Q: The target is an XRE family transcriptional regulator from Gracilinema caldarium: MKYLQKKRNAKIPNMEQGIWLNYLLRTAGYSQKDIAEKAGVSRQMVQKVLYGLKTSRRIQTAIAEALGYKTWAEVLVIGRRVAA

The starting nanobody, numbered sequentially, is: QVQLVESGGGLVQAGDSLTLSCAASGRTGGILEMGWFRQHPGKEREFVASILWINGITYYADSVKGRFTISRDDVKNMVYLQMNSLKPEDTAVYYCAASRGVAVEFSASSFQYWGQGTQVTVSS

Predicted complex (target, then binder):
Amino acid sequence: MKYLQKKRNAKIPNMEQGIWLNYLLRTAGYSQKDIAEKAGVSRQMVQKVLYGLKTSRRIQTAIAEALGYKTWAEVLVIGRRVAA
Amino acid sequence: QVQLVESGGGLVQAGDSLTLSCAASGRTGGILEMGWFRQHPGKEREFVASILWINGITYYADSVKGRFTISRDDVKNMVYLQMNSLKPEDTAVYYCAASRGVAVEFSASSFQYWGQGTQVTVSS
């Protein structure tokens, strides 16, 4: 983890997004495991989608619903507001 | 269980300044955005200004940019609206609003908690 943290901005295409979205999920009362269970996938896949390493409509829909948004596009809009 | 109470409204003349206050109480943990709306007679509530709790970034309706300033006091759970260069068109009931989410649109539907409103009247 220390090594990954030191290099996170260099290797993860949307590190800032993943950090803020993970924060918003926890504030709404959801863990990555909760999203994984609802979407029928591994927690690792949820994390990859949060950080922009993978695309999955099923996982993106589950995240959007957990945060109270209608679409993934809305999630990205609010992410830009939080990251600004 | 979030209560919002506005204060500071009143009758002023065009060109005057006025500061509105909003006191938040109850289960305020998890509030991510607070703001002000206003309602002109016979019209829907319209967005005035908001502030994000996490980073303090502010947003304003075009009609008030440069004249109004939203700010907050985290310790007192207060949100303020400083209104300068007031015009008769600013006459409305002003509502404090709060949300446990970050608004996608600056509409009343994005906010879950509301005060009862404070009247601002700007005479010519």
């Amino acid at each position: 983890m220390k090594y990954l943290q030191k290099k996170r901005n260099a290797k993860i295409p949307n590190m800032e997004q993943g950090i803020w979205l993970n924060y918003l999920l926890r504030t709404a009362g959801y863990s990555q495991k909760d999203i994984a269970e609802k979407a029928g996938v591994s927690r690792q896949m949820v994390q990859k989608v949060l950080y922009g390493l993978k695309t999955s409509r099923r996982i993106q829909t589950a995240i959007a619903e957990a945060l109270g948004y209608k679409t993934w596009a809305e999630v990205l809009v609010i992410g830009r507001r939080v990251a600004a | 269980q979030v209560q919002l109470v506005e204060s500071g409204g009143g009758l002023v003349q065009a060109g005057d300044s006025l500061t509105l206050s909003c006191a938040a109480s109850g289960r305020t943990g998890g509030i991510l955005e607070m703001g002000w709306f206003r309602q002109h007679p016979g019209k829907e509530r319209e967005f005035v200004a908001s502030i994000l709790w996490i980073n303090g970034i502010t947003y304003y309706a075009d009609s008030v940019k440069g004249r109004f300033t939203i700010s907050r006091d985290d310790v007192k759970n207060m949100v303020y609206l400083q209104m300068n260069s007031l015009k008769p068109e600013d006459t409305a009931v002003y509502y404090c609003a709060a949300s446990r989410g970050v608004a996608v649109e600056f509409s009343a539907s994005s906010f879950q908690y509301w005060g009862q409103g404070t009247q601002v009247t700007v005479s010519s």

A: All structures and binding effects here are model predictions, with nothing measured.

Q: Do S50L and N55G, in CDR2, give better predicted affinity than the starting template?

A: No, poorer. Binder Ser50 grazes target Arg81, and binder Asn55 hydrogen-bonds to the target's Val82 backbone. Glycine cannot make that side-chain bond, but the variant has no reliable placement, and neither change can be singled out.

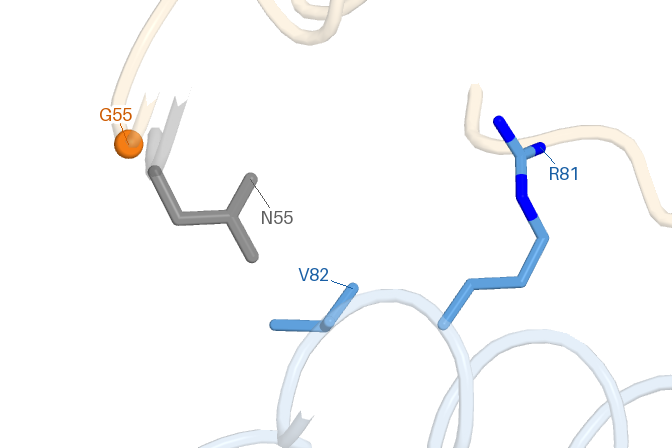
N55G near target Arg81 and Val82, overlaid on the earlier pose, with old side chain gray, new orange and target residues blue. These views use one predicted model apiece and draw its polar contacts as dashes; the description keeps to bonds found in a majority of the models.

Q: What do L52Q and Y59H, in CDR2, do to modelled binding?

A: It weakens. Binder Leu52 and Tyr59 both rest against target Arg81. More polar replacements may cover its hydrocarbon stem less well, though the new contacts are uncertain.

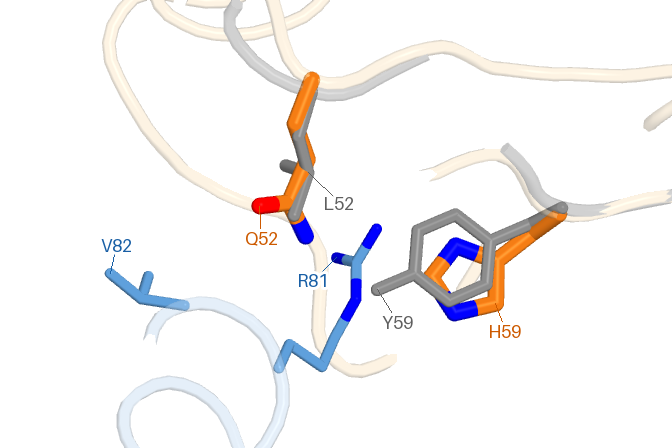
L52Q and Y59H near target Arg81 and Val82.

Q: What would you anticipate from A103P, in CDR3?

A: Essentially no predicted change, so the template stays. Proline keeps alanine's backbone hydrogen bond to target Arg81, suggesting the loop tolerates its ring. Binder Asn55 adds a bond to that arginine's backbone, without evident benefit.

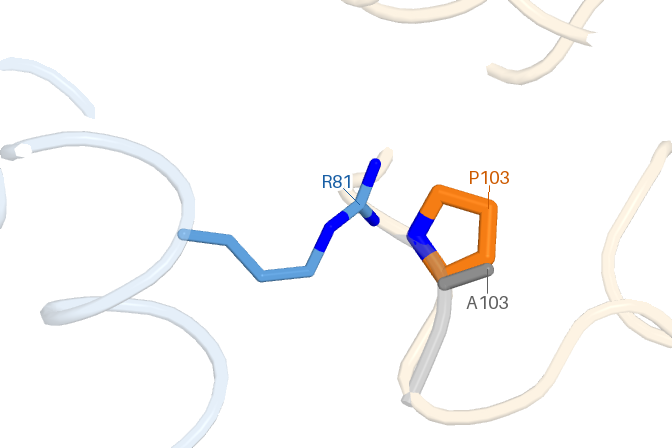
A103P beside target Arg81.

Q: Consider E33H, in CDR1, with A103S. Do they raise, lower or preserve predicted binding?

A: They lower it, leaving the pose uncertain. Histidine lacks the negative charge behind binder Glu33's salt bridge to target Arg81. That seems the likelier cause, since binder position 103 bonds through its backbone, but the pairing prevents a verdict.

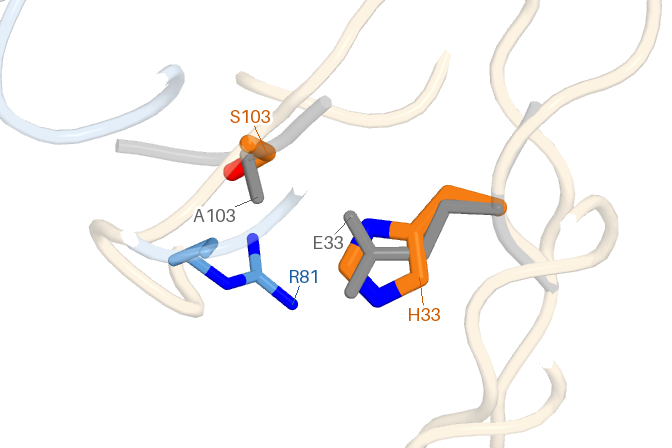
E33H and A103S near target Arg81.

Q: Do L32W and E33D, in CDR1, improve computed affinity?

A: No, it is poorer, with no dependable pose. Tryptophan may crowd target Thr27, which binder Leu32 touches. Aspartate keeps the charge but may be too short for the salt bridge to target Arg81.

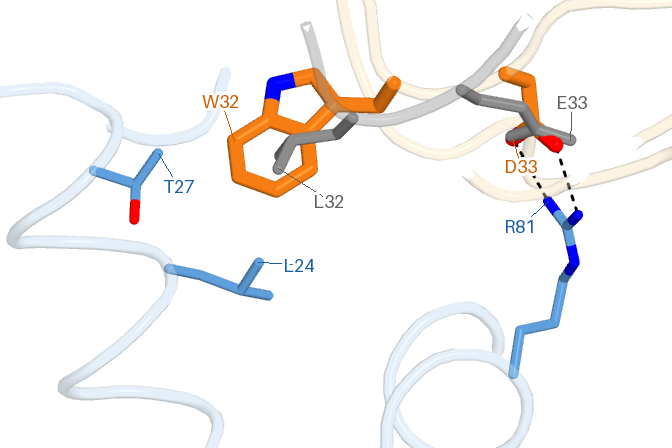
L32W and E33D near target Leu24, Thr27 and Arg81.

Q: What consequence does L52Y have?

A: Predicted binding becomes weaker. Binder Leu52 lies against target Arg81, where a bulky aromatic ring may not fit; the model cannot place this variant reliably.

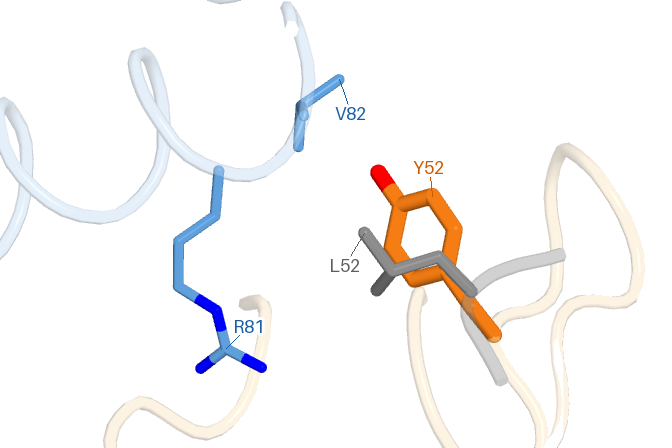
L52Y near target Arg81 and Val82.

Q: What would you expect from Y59K?

A: A predicted decline, with the docking unresolved. The binder loses a ring lying against target Arg81 and gains a positive charge that could repel it.

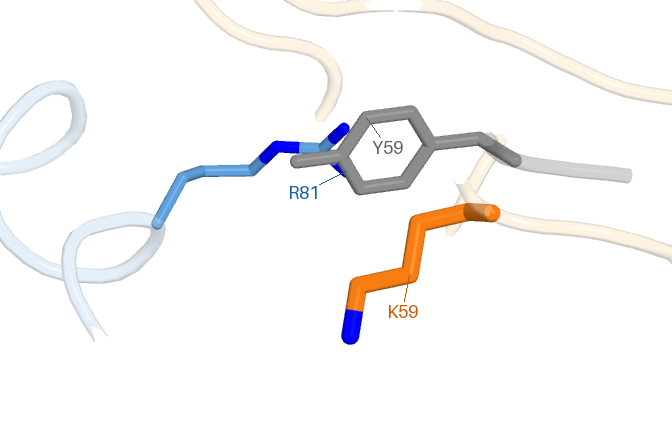
Y59K beside target Arg81.

Q: Do G101K and V102I, in CDR3, raise, lower or preserve modelled binding?

A: They raise it greatly, and both enter the template. Binder Gly101 only brushes target Tyr69, whereas lysine lies along Gly68 and Tyr69 and hydrogen-bonds to the Gly68 backbone. Binder Ile102 keeps valine's backbone bond to target Tyr69 and its contacts with Ile78 and Arg81, trading Val82 for Leu24. The longer side chains plausibly fill the interface better, though their separate contributions are unknown.

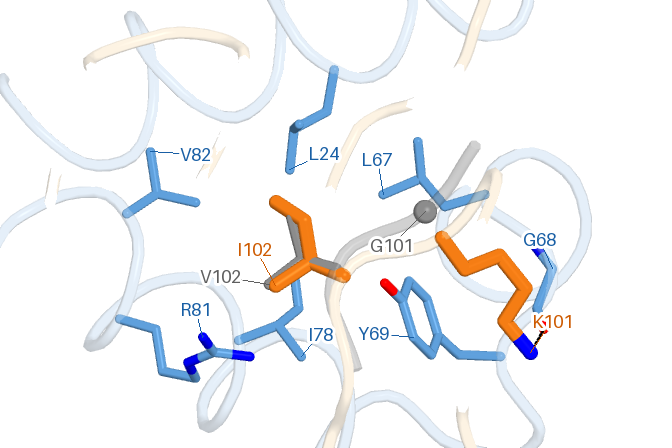
G101K and V102I among target Leu24, Gly68, Tyr69, Ile78 and Arg81.

Q: Do E33H and I102T give better predicted affinity than this template?

A: No, far poorer, without a trustworthy pose. The binder gives up its salt bridge to target Arg81 and puts a small polar residue where Ile102 meets hydrophobic target Leu24 and Ile78. Either could hurt.

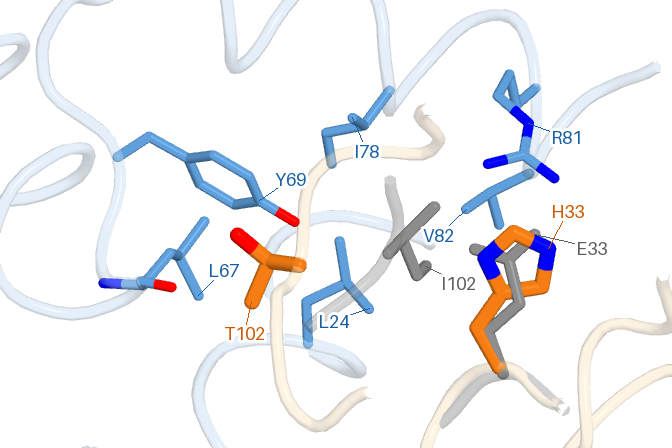
E33H and I102T near target Leu24, Ile78 and Arg81.

Q: How does L52G affect computed binding?

A: It becomes much weaker. Binder Leu52 now touches target Arg81 and Val82, while glycine holds no lasting contact. Binder Ile54 shifts from target Val82 to Trp20, and binder Tyr59 loses a bond to the Arg81 backbone. Binder Ile102 picks up target Val82, apparently without making up for the missing leucine.

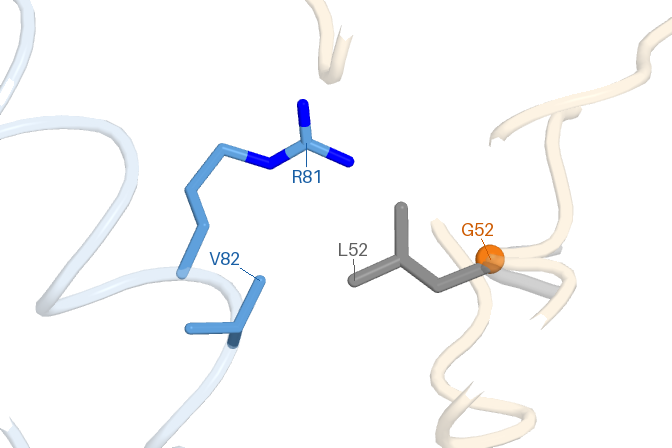
L52G near target Arg81 and Val82.

Q: What would you anticipate from L52Y on the current template?

A: A large predicted decline, again with uncertain placement. The space beside target Arg81 and Val82 seems to suit leucine's size and shape better than a ring.

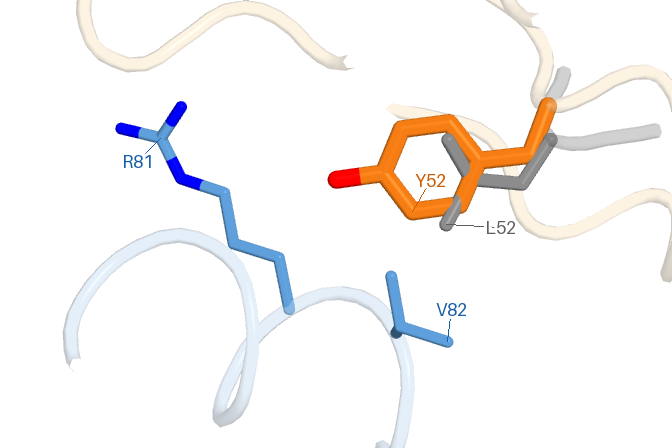
L52Y beside target Arg81 and Val82.

Q: Consider S50Y with I102F. Which way does predicted binding move?

A: Sharply down, and no pose is convincing. Large rings replace binder Ser50, at the edge of target Arg81, and binder Ile102, against target Leu24 and Ile78. Crowding at either site is plausible.

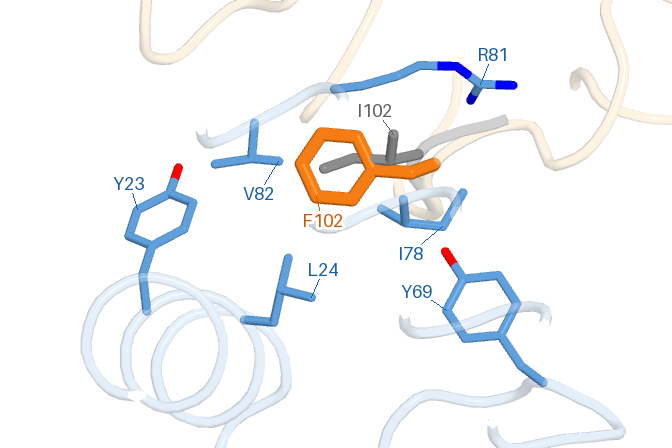
I102F among target Leu24, Ile78 and Arg81.

Q: Does I102L improve modelled affinity?

A: No, it is poorer. Leucine keeps the backbone bond to target Tyr69 and the Ile78 contact but loses Leu24 and Arg81, while binder Ile54 gains target Trp20. Since leucine and isoleucine are equal in size, the branching pattern probably matters.

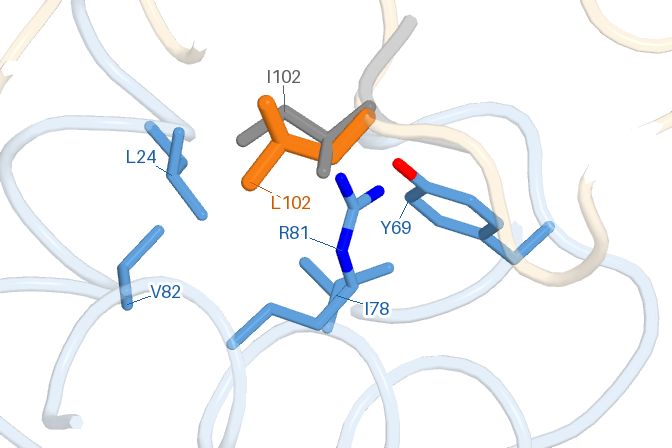
I102L among target Leu24, Tyr69, Ile78 and Arg81.

Q: What consequence do E33Q and S50V have?

A: Predicted binding becomes much weaker. Neither new residue steadily touches the target, and the salt bridge to target Arg81 disappears. Binder Ile102 also leaves that arginine, although binder Val104 gains a backbone bond to it, and binder Ile54 swaps target Val82 for Trp20. Glutamine resembles glutamate without the charge, which suggests charge matters, but S50V may contribute.

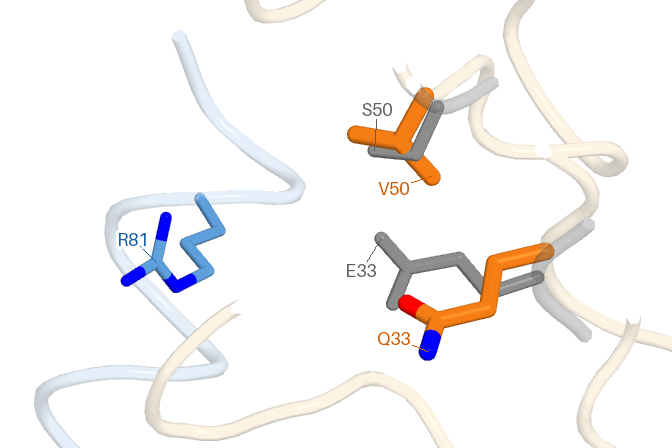
E33Q and S50V near target Arg81.

Q: What would you expect from G56S, in CDR2?

A: A predicted improvement, and it joins the template. Neither glycine nor serine makes steady target contact here. Binder Ile54 gains target Trp20, but that also happens in weaker variants, so the contacts do not explain the result. Serine might restrain the loop.

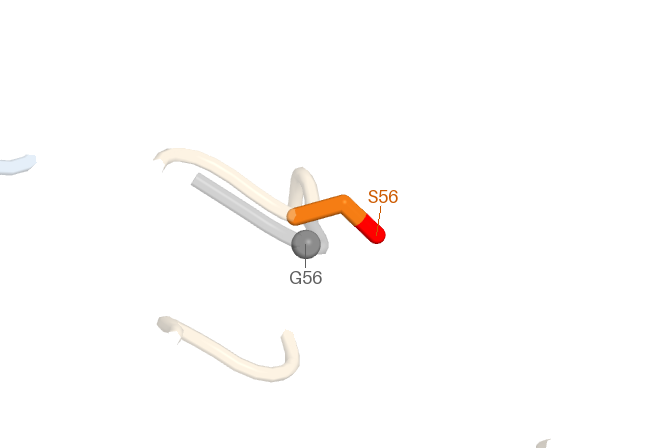
G56S, with no target residue close enough to draw.

Q: Does A103E raise, lower or preserve computed binding?

A: It lowers it. The backbone bond to target Arg81 survives, but glutamate forms no salt bridge. Binder Lys101 stops resting against target Gly68, and binder Ile102 loses target Arg81, so the larger, charged side chain may disturb CDR3.

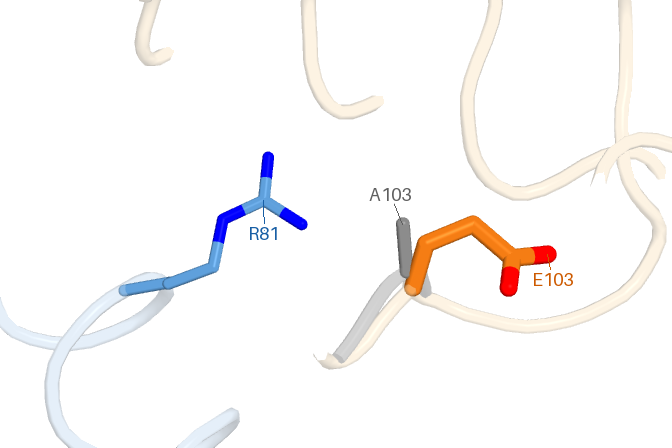
A103E beside target Arg81.

Q: Does L52E give better predicted affinity?

A: No, far poorer, and the placement is unreliable. Although glutamate could attract target Arg81, it replaces the binder's hydrophobic contact with that residue and Val82. Burying a charge there is probably costly.

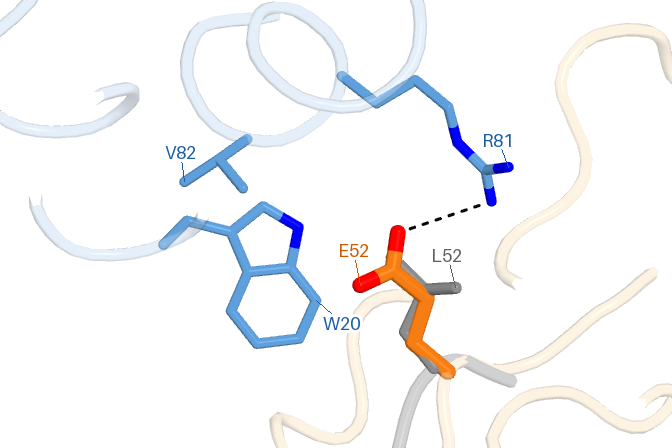
L52E near target Trp20, Arg81 and Val82.

Q: What does Y59F do to modelled binding?

A: It strengthens it, and the change is kept. Phenylalanine gives up tyrosine's hydrogen bond to the target's Arg81 backbone but stays against that residue and reaches Ala84. Binder Ser50 now hydrogen-bonds to target Arg81, binder Leu32 meets target Tyr23, and binder Ser56 meets target Lys11, while binder Ile102 loses target Arg81. The ring appears to matter more than the hydroxyl.

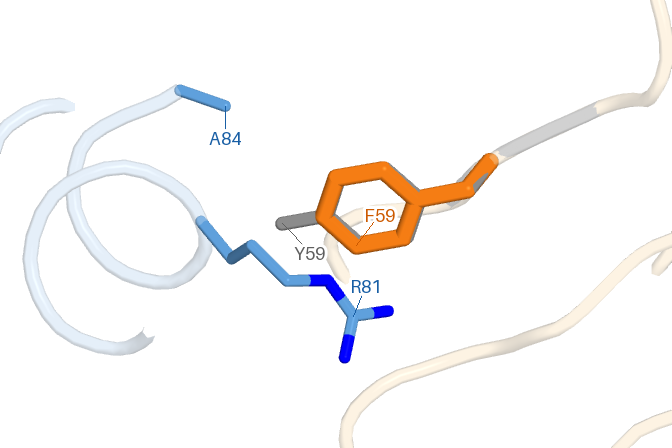
Y59F beside target Arg81 and Ala84.

Q: Which design is best overall?

A: The one carrying G56S, Y59F, G101K and V102I, which has a confidently modelled interface and is predicted to bind far better than the start: QVQLVESGGGLVQAGDSLTLSCAASGRTGGILEMGWFRQHPGKEREFVASILWINSITFYADSVKGRFTISRDDVKNMVYLQMNSLKPEDTAVYYCAASRKIAVEFSASSFQYWGQGTQVTVSS

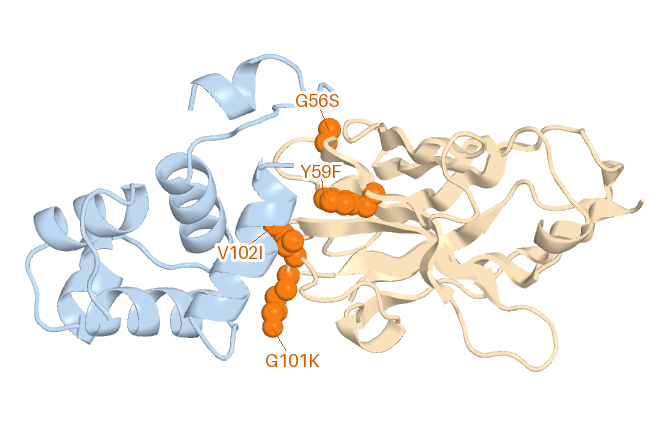
The final complex, with the target pale blue, the binder pale orange and the changed side chains as orange spheres.

Q: What does this target want from a binder?

A: The predictions favor surrounding target Arg81 with complementary binder groups: glutamate at 33 for a salt bridge, serine at 50 and the backbone at 103 for hydrogen bonds, and leucine at 52, phenylalanine at 59 and Phe106 for nonpolar contact.

In CDR3, they favor isoleucine at 102 against target Leu24 and Ile78, paired with lysine at 101 reaching target Gly68 and Tyr69. Binder Leu32 and Ile54 add hydrophobic contact around target Tyr23, while binder Asn55 and Ser56 hydrogen-bond to the target's Asn9 to Ile12 loop in the final model.

They disfavor shrinking, enlarging or charging binder Leu52, and placing lysine at 59, leucine at 102 or glutamate at 103. Replacing binder Glu33 also looks unwise, though it is only ever changed alongside another residue. Near this arginine, fit appears to count for more than extra negative charge.